# Antibody mutations at a site on ribosome-binding factor A

A lone proline sits in a loop among the helices and strands of this highly charged site on ribosome-binding factor A from Candidatus Buchananbacteria. The binder is an antibody Fv. Nothing here is measured: every structure and outcome is a prediction.

Target: MAGRMEKVDELIAQQLGQIIVSEVELPKGSIVTITNVKTSPDLKHAKVSLSILPDDNKREVMSLLINNAYEFQKILNEKVTLRSVPKLRFQIDDSGQKAAELEALLDNLQ

Starting design: VH: EVQLVQSGPELKKPGASVKVSCKASGYTFELYEYNWVRQAPGQGLEWMGWIRGLPPESTYADDFKGRFVFSLDTSVSTAYLQISSLKAEDTAVYYCERDTSGDNWGQGTLVTVSS VL: DIQVTQSPSSLSASVGDRVTITCITSTDIDDDLNWYQQKPGKVPKLLISGASTLQPGVPSRFSGSGSGTDFTLTISSLQPEDVATYYCLQKLAQLPTFGQGTKVEIK

Predicted starting complex, target first:
């Protein structure tokens, strides 16, 4: 049960990472990282958390990924052997940025 | 740093409508989900649903399908909750929340529905 | 919908006591569960994300554990400022669900 969900999340993260690299050209200097995948228990949806750098490119990169989401989904459906492939739902993960902002604030107090 | 500032308290009669606003600071308003949470007096927290601008999408919990409508206005970085045909049981504090990895809650908006 | 059952609904404890609050979900949610603290008259505050990740600025006496369906929030040594209602929230499903809350009081 827990192992099955973990394997589904890992499979989606691995495949989706490869699909994004092969299907889109990111804006110059942009970095996109899949930081987490969480598939719902009913296997209908998968939350895909993305770290996008630099901040100035977040909107452009996210729009690019959303505009290609149907194609990513189509390719994912062909590559994985799941009984039902979850619908991808992208979301921003800014936890690293918030940690960096806190660290900068603490440094300024020194 | 993101701040969510909600509109002030509302006193309404049954059958009226109310529109609660939630103004967000920041440059990427449409990239996030804006959640609405209800808390009736002396009661627990209820997740009402969420809305996002990119892609445009919203989801409502079953108890909130119908009279409750979420919307966004990107030009002023504001999320809205509209409640129509107000009932006394709609009396509550309504919170907006911007989630992903952070903890960003609005201060809450008290809506009182009284005959 | 994922059901989230929180227990106890209320408790009273003395300063310095170890306090344990439990959330049980109707289905496996991996570790996608948050804990919130709401002090009287205040907005909810996130304490723990991802079942066990302590948020910045939250005292280390708070800890979270569990995965799958059984989750626990622990306050190792209860302090007067911890008087609050605590909620768990599952966020794995498209519609998040709160537990009903646990009111913590000082004896």
């Amino acid at each position: 049960m827990a192992g099955r969900m973990e394997k589904v999340d890992e499979l989606i993260a691995q495949q989706l990472g490869q699909i994004i690299v092969s299907e889109v050209e990111l804006p110059k200097g942009s970095i996109v990282t899949i930081t987490n995948v969480k598939t719902s228990p009913d296997l209908k949806h998968a939350k895909v958390s993305l770290s996008i750098l630099p901040d100035d490119n977040k909107r452009e990169v996210m729009s690019l990924l959303i505009n290609n989401a149907y194609e990513f989904q189509k390719i994912l459906n062909e590559k994985v052997t799941l009984r039902s492939v979850p619908k991808l739902r992208f979301q921003i993960d800014d936890s690293g940025q918030k940690a960096a902002e806190l660290e900068a604030l603490l440094d300024n107090l020194q | 740093e993101v701040q969510l500032v909600q509109s002030g308290p509302e006193l309404k009669k049954p059958g009226a409508s109310v529109k609660v606003s939630c103004k967000a600071s920041g440059y990427t308003f449409e990239l996030y989900e804006y959640n609405w949470v209800r808390q009736a007096p002396g009661q627990g927290l209820e997740w009402m649903g969420w809305i996002r601008g990119l892609p445009p999408e919203s989801t409502y919990a079953d108890d909130f399908k119908g009279r409750f409508v979420f919307s966004l206005d990107t030009s002023v970085s504001t999320a809205y909750l509209q409640i129509s045909s107000l009932k006394a049981e709609d009396t509550a504090v309504y919170y907006c929340e911007r989630d992903t990895s952070g903890d960003n809650w609005g201060q809450g908006t008290l809506v009182t529905v009284s005959s | 919908d994922i059901q989230v059952t929180q227990s106890p609904s209320s408790l009273s404890a003395s300063v310095g006591d170890r306090v344990t609050i439990t959330c049980i979900t109707s289905t496996d949610i991996d570790d996608d569960l948050n804990w919130y603290q709401q002090k009287p008259g205040k907005v909810p505050k996130l304490l723990i994300s991802g079942a066990s990740t302590l948020q910045p600025g939250v005292p280390s006496r708070f800890s979270g554990s569990g995965s799958g369906t059984d989750f626990t929030l622990t306050i190792s040594s209860l302090q007067p400022e911890d008087v609050a209602t605590y909620y768990c929230l599952q966020k794995l499903a498209q519609l998040p669900t709160f537990g009903q809350g646990t009111k913590v009081e000082i004896k």

Binder residues are marked HC (heavy chain) or LC (light chain), and unmarked residues belong to the target. Numbering is sequential along each chain. Every candidate is built on and compared with the template, the best design so far.

1. HC Tyr27 hydrogen-bonds through its backbone to Arg59, while LC Asp30 pairs with Lys38 but lies near Asp9. Is it true that HC Y27W with LC D30R would leave predicted binding unaffected? Prediction: No, binding rises, and both mutations enter the template. HC Trp27 makes no lasting contact. LC Arg30 forms salt bridges with Glu6 and Asp9, bonds to the Thr39 backbone and rests against Met5, Lys38 and Pro41. Turning repulsion into attraction probably helps, though neither mutation is tested alone.

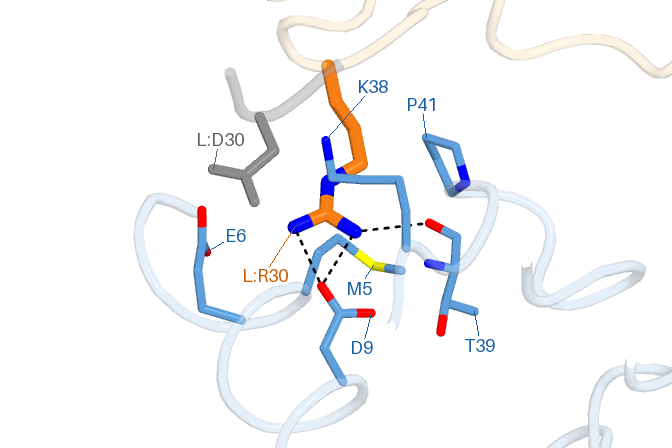
LC D30R, with the old side chain gray, the new one orange, and target residues including Glu6, Asp9 and Lys38 blue. Each close-up shows one of several predicted models, with close polar atoms joined by dashes; the text counts only contacts that most of the models share.

2. HC Glu33 pairs with Arg89, LC Asp28 touches Pro41, the LC Lys91 backbone bonds to Lys47, and LC Gln94 grazes His45 and Arg89. Does HC E33Y with LC D28N, K91W and Q94W cost any predicted binding? Prediction: Yes, binding weakens. LC Asn28 meets Met5, LC Trp91 keeps the backbone bond, and LC Trp94 lies against His45 and Arg89. Neutral HC Tyr33 gives up the salt bridge, which may outweigh the added packing.

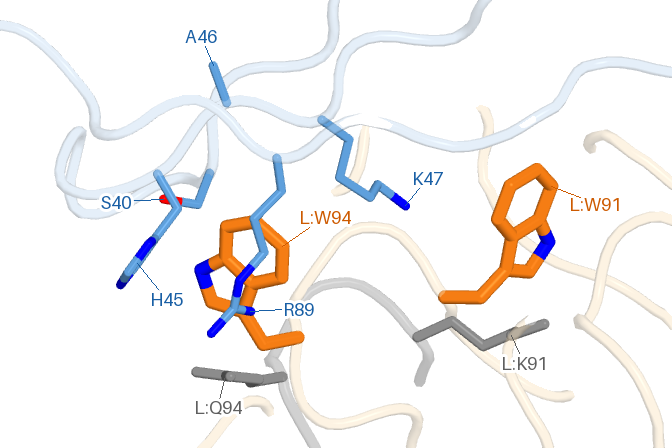
LC Q94W and K91W with target His45, Lys47 and Arg89.

3. HC Thr28 grazes Lys58, HC Pro55 rests on Ile66, HC Arg98 brushes Asp94, and LC Arg30 bridges Glu6 and Asp9. True or false: HC T28S, P55V and R98Q with LC R30K would favor predicted binding. Prediction: False; they disfavor it. HC Val55 still meets Ile66, but HC Ser28 and HC Gln98 hold no contact, and packing against Ile92 disappears. LC Lys30 keeps only the Asp9 bridge, suggesting that charge alone cannot replace arginine's broad, hydrogen-bonding tip.

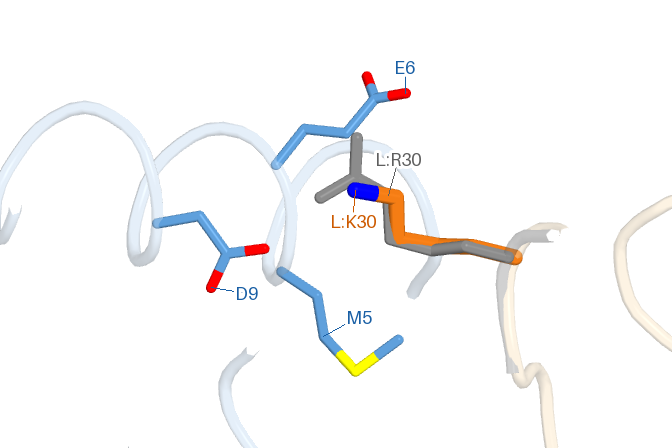
LC R30K with target Met5, Glu6 and Asp9, the old binder overlaid on the new pose.

4. HC Ser101 skims Asp93, Asp94 and Ser95, while LC Arg30 holds Glu6 and Asp9. Is HC S101N with LC R30F an improvement or a regression? Prediction: A large regression. HC Asn101 gains a hydrogen bond to Asp93, and LC Phe30 leans on Met5 and Thr39. An uncharged ring cannot form the salt bridges, and their loss is the likely cost.

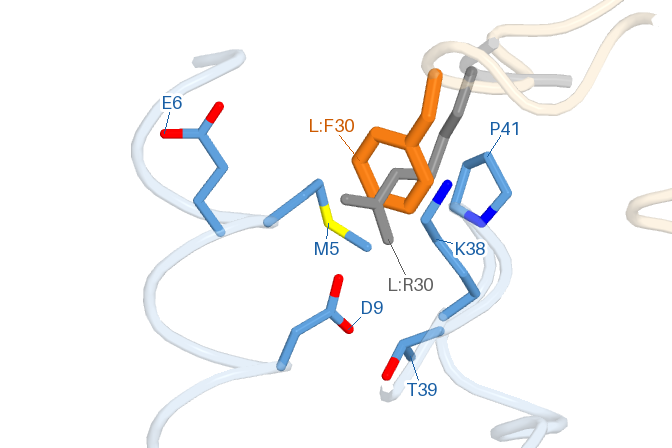
LC R30F with target Met5, Glu6, Asp9 and Thr39.

5. HC Tyr34 and HC Asn104 have no stable target contact, LC Leu92 touches Ser40 and Pro41, and LC Gln94 grazes His45 and Arg89. Do HC Y34I and N104W with LC L92I and Q94L compromise predicted binding? Prediction: No, they improve it, and all four join the template. LC Ile92 stays on Pro41, and LC Leu94 settles against His45 and Arg89. The new HC residues stay clear of the target, although HC Ser101 now engages Asp94. Closer packing may explain the gain, but no single mutation can be credited.

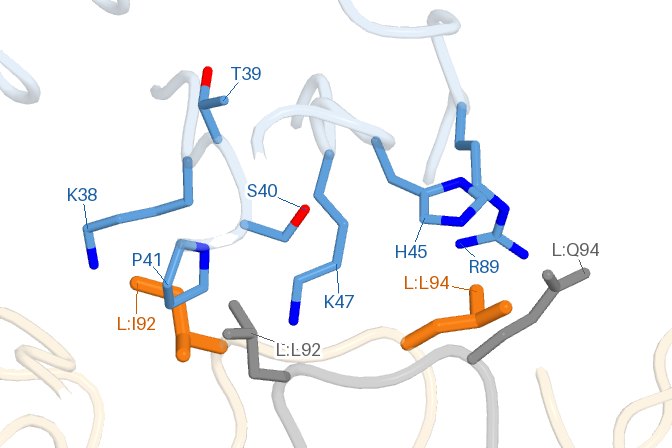
LC L92I and Q94L with target Ser40, Pro41, His45 and Arg89.

6. HC Leu54 lies against Ser63 and Ile66, and LC Ile92 against Pro41. Rate HC L54F with LC I92V: helps, hurts or neutral? Prediction: Hurts. LC Val92 retains Pro41, while HC Phe54 leaves Ile66 and covers Arg59, Met62 and Ser63. The HC Glu33 bridge to Arg89 and the LC Lys91 bond to Lys47 vanish, hinting that the altered shapes disturb the wider fit.

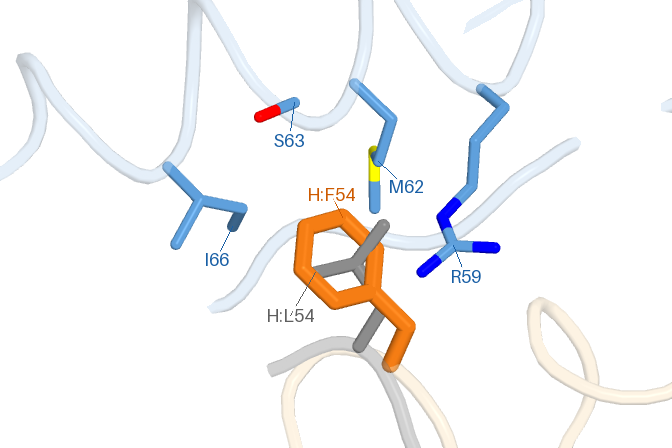
HC L54F with target Arg59, Met62, Ser63 and Ile66.

7. HC Arg52 bonds to the Phe90 backbone but sits near the similarly charged Arg89, and LC Arg30 pairs with Asp9. Is it true that HC R52E with LC R30D would leave predicted binding unaffected? Prediction: No, binding drops. HC Glu52 loses the backbone bond and hardly reaches Arg89. LC Asp30 pairs with Lys38 but brings negative charge near Glu6. Each reversal seems to surrender more than it gains.

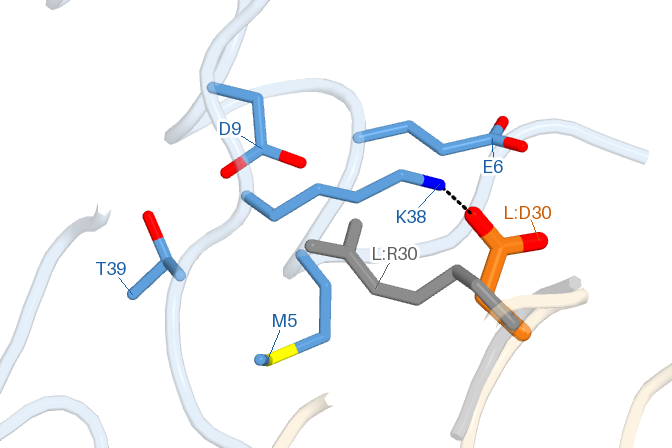
LC R30D with target Glu6, Asp9 and Lys38.

8. HC Leu31 nestles against Lys58, Arg59 and Met62, HC Trp50 against Arg89, HC Leu54 against Ser63 and Ile66, and LC Ile92 against Pro41. Do HC L31D, W50M and L54G with LC I92M cost any predicted binding? Prediction: Yes, a great deal. No reliable bound arrangement emerges, so new contacts cannot be described. Removing so much hydrophobic surface at once is a plausible cause.

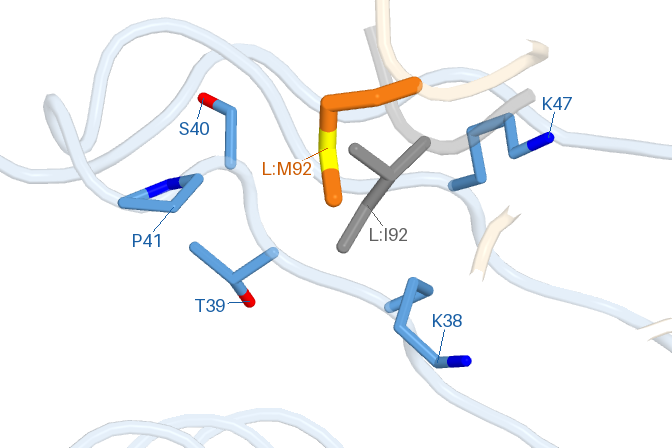
LC I92M with target Lys38, Ser40 and Pro41.

9. HC Tyr32 packs against Ile92 and Asp94 and hydrogen-bonds to the latter, while HC Leu54 meets Ser63 and Ile66. True or false: HC Y32R and L54I would favor predicted binding. Prediction: False; they disfavor it. HC Arg32 touches Gln91 and bonds to the Ile92 backbone instead of pairing with Asp94. HC Ile54 only skims the helix. The lost Asp94 bond and looser packing may both contribute.

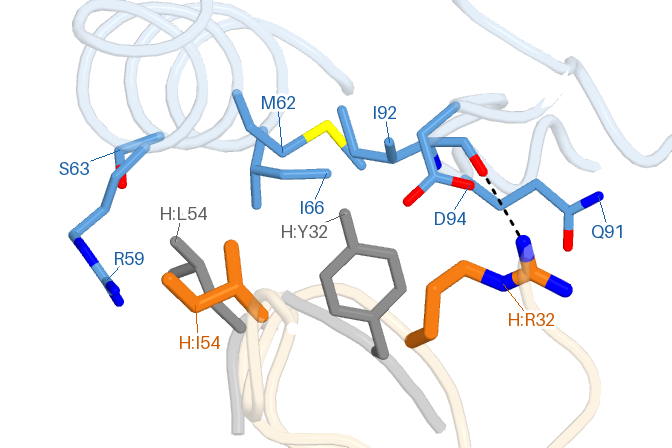
HC Y32R and L54I with target Ser63, Ile66, Ile92 and Asp94.

10. HC Glu30 forms a salt bridge with Arg59, and HC Tyr32 engages Ile92 and Asp94. Is the candidate with HC E30Y and Y32R an improvement or a regression? Prediction: A regression. HC Tyr30 touches Arg59 without the charge pairing, and HC Arg32 finds no lasting partner. A positive side chain near Asp94 is apparently no substitute for a well-placed tyrosine.

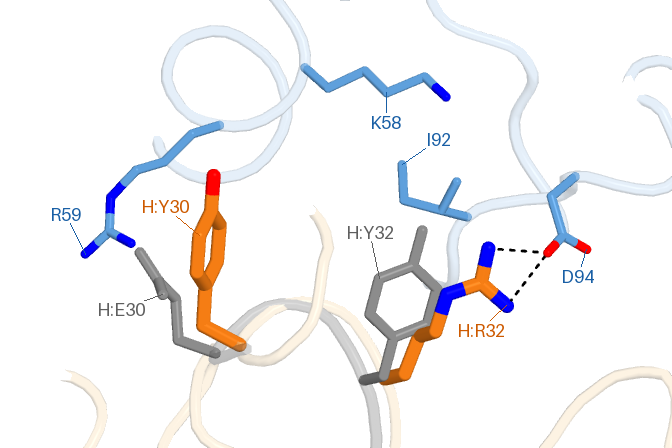
HC Y32R and E30Y with target Arg59, Ile92 and Asp94.

11. HC Leu31 contacts Lys58, Arg59 and Met62, HC Tyr32 holds Ile92 and Asp94, HC Arg98 brushes Asp94, and LC Pro56 has no regular partner. Do HC L31Y, Y32W and R98S with LC P56L compromise predicted binding? Prediction: Yes, severely. HC Tyr31 spreads along the helix, bonding to Ser63 and the Arg59 backbone, and LC Leu56 reaches Leu102. However, HC Trp32 and HC Ser98 hold no contact, and HC Ser101 releases Asp94. The losses around Asp94 probably dominate.

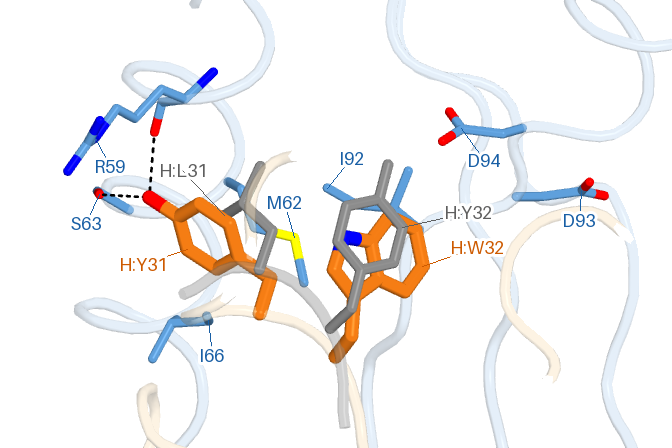
HC L31Y and Y32W with target Arg59, Ser63, Ile92 and Asp94.

12. HC Leu31 rests on Lys58, Arg59 and Met62, while LC Pro56 makes no lasting contact. Rate HC L31D with LC P56T: helps, hurts or neutral? Prediction: Hurts badly. HC Asp31 abandons the helix and touches only Ile92, while LC Thr56 remains free. Despite its positive charges, this patch seems to reward nonpolar packing against methionine and the carbon stems of lysine and arginine.

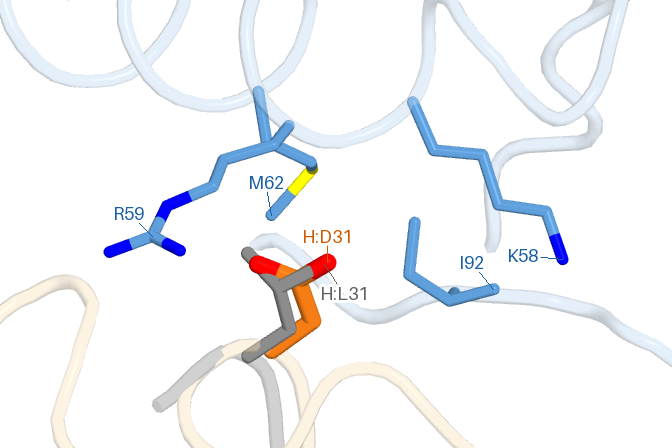
HC L31D with target Lys58, Arg59, Met62 and Ile92.

13. HC Tyr32 engages Ile92 and Asp94, HC Pro55 touches Ile66, HC Ser101 bonds to the Asp94 and Ser95 backbones, and LC Asp28 grazes Pro41. Is it true that HC Y32V, P55L and S101R with LC D28E would leave predicted binding unaffected? Prediction: No, binding drops sharply. The binder shifts: HC Arg101 pairs with Asp93, HC Leu55 moves to Ala69, and LC Glu28 still grazes Pro41. HC Val32 loses contact, and packing against Lys58 and Arg59 falls away, which new salt bridges apparently cannot repay.

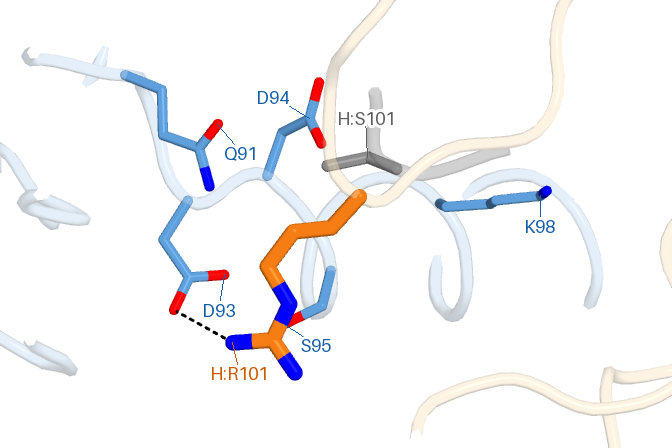
HC S101R with target Asp93, Asp94 and Ser95.

14. HC Leu54 meets Ser63 and Ile66, and HC Ser101 bonds to the Asp94 and Ser95 backbones. Do HC L54F and S101L cost any predicted binding? Prediction: Yes, binding weakens. HC Phe54 keeps both partners this time, while HC Leu101 simply leans on Ser95. Leucine has no hydroxyl, so the missing hydrogen bonds are the likelier cause.

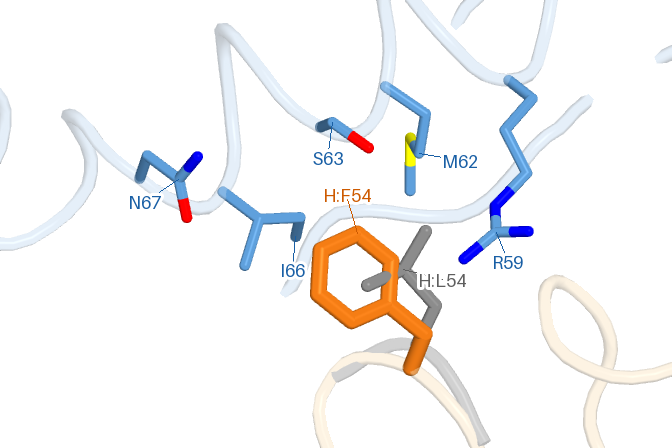
HC L54F with target Met62, Ser63, Ile66 and Asn67.

15. Neither LC Thr53 nor LC Pro96 makes a lasting target contact. True or false: LC T53K and P96R would favor predicted binding. Prediction: True, and both enter the template. Neither new side chain engages the target. Elsewhere, LC Asp28 and LC Arg30 replace LC Ile2 and LC Thr27 against Pro41, and LC Ile92 adds Ser40. These rearrangements do not clearly explain the gain.

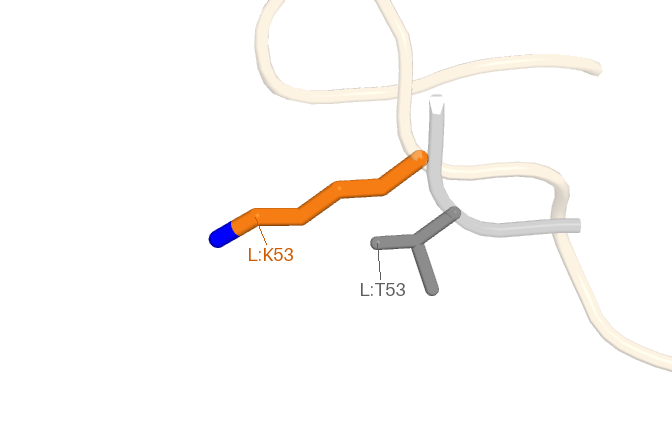
LC T53K, with no target residue near enough to draw.

16. HC Arg52 bonds to the Phe90 backbone, and LC Ile92 covers Ser40 and Pro41. Is HC R52Y with LC I92Q an improvement or a regression? Prediction: A large regression. HC Tyr52 merely brushes Arg89, Phe90 and Gln91. LC Gln92 keeps Pro41 and bonds to the Thr39 backbone, but LC Lys91 releases Lys47. The lost hydrogen bonds and a less hydrophobic loop contact may share the blame.

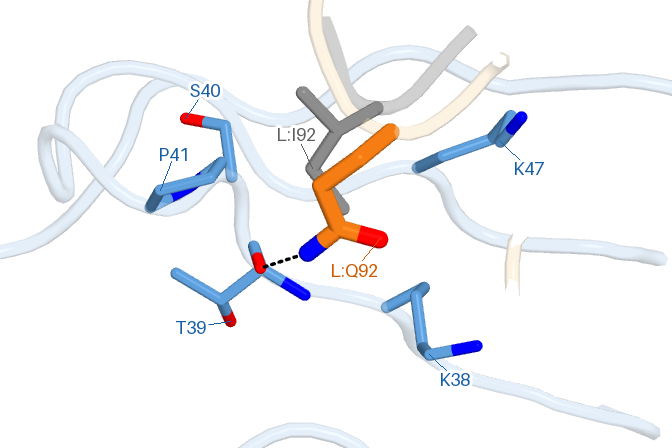
LC I92Q with target Thr39, Ser40, Pro41 and Lys47.

The best design is candidate 15, predicted to be far better than the start, with a confidently modelled interface. It carries HC Y27W, Y34I and N104W, and LC D30R, T53K, L92I, Q94L and P96R.

Final design: VH: EVQLVQSGPELKKPGASVKVSCKASGWTFELYEINWVRQAPGQGLEWMGWIRGLPPESTYADDFKGRFVFSLDTSVSTAYLQISSLKAEDTAVYYCERDTSGDWWGQGTLVTVSS VL: DIQVTQSPSSLSASVGDRVTITCITSTDIRDDLNWYQQKPGKVPKLLISGASKLQPGVPSRFSGSGSGTDFTLTISSLQPEDVATYYCLQKIALLRTFGQGTKVEIK

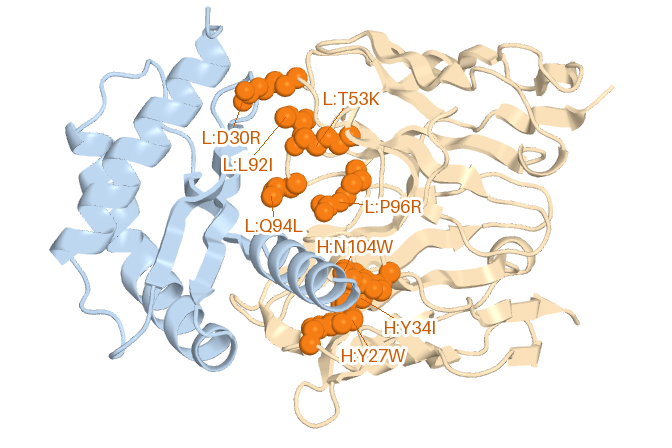
The final complex, with the target pale blue, the binder pale orange and side chains that differ from the start as orange spheres.

On the light chain, the predictions favor arginine at LC 30, facing Glu6 and Asp9, with the acidic LC Asp31 and LC Asp32 pairing with Lys38 and Lys47. They also favor aliphatic side chains at LC 92, over Ser40 and Pro41, and at LC 94, against His45 and Arg89.

On the heavy chain, they favor an acid at HC 30 for Arg59, with nonpolar HC Leu31, HC Leu54 and HC Pro55 along the same helix. HC Arg52 supplies a hydrogen bond to the Phe90 backbone, and the hydroxyls of HC Tyr32 and HC Ser101 hold Asp94. In the final model, HC Arg98 also pairs with Asp94, HC Glu57 pairs with Arg89, and HC Trp104 rests on Lys98.

Because the mutations come in groups, advice on any single position is an inference. The predictions argue against an acid at HC 31 or LC 30, a larger side chain at HC 101, and replacing HC Tyr32, HC Arg52, HC Leu54 or LC Arg30, even with a chemically similar residue.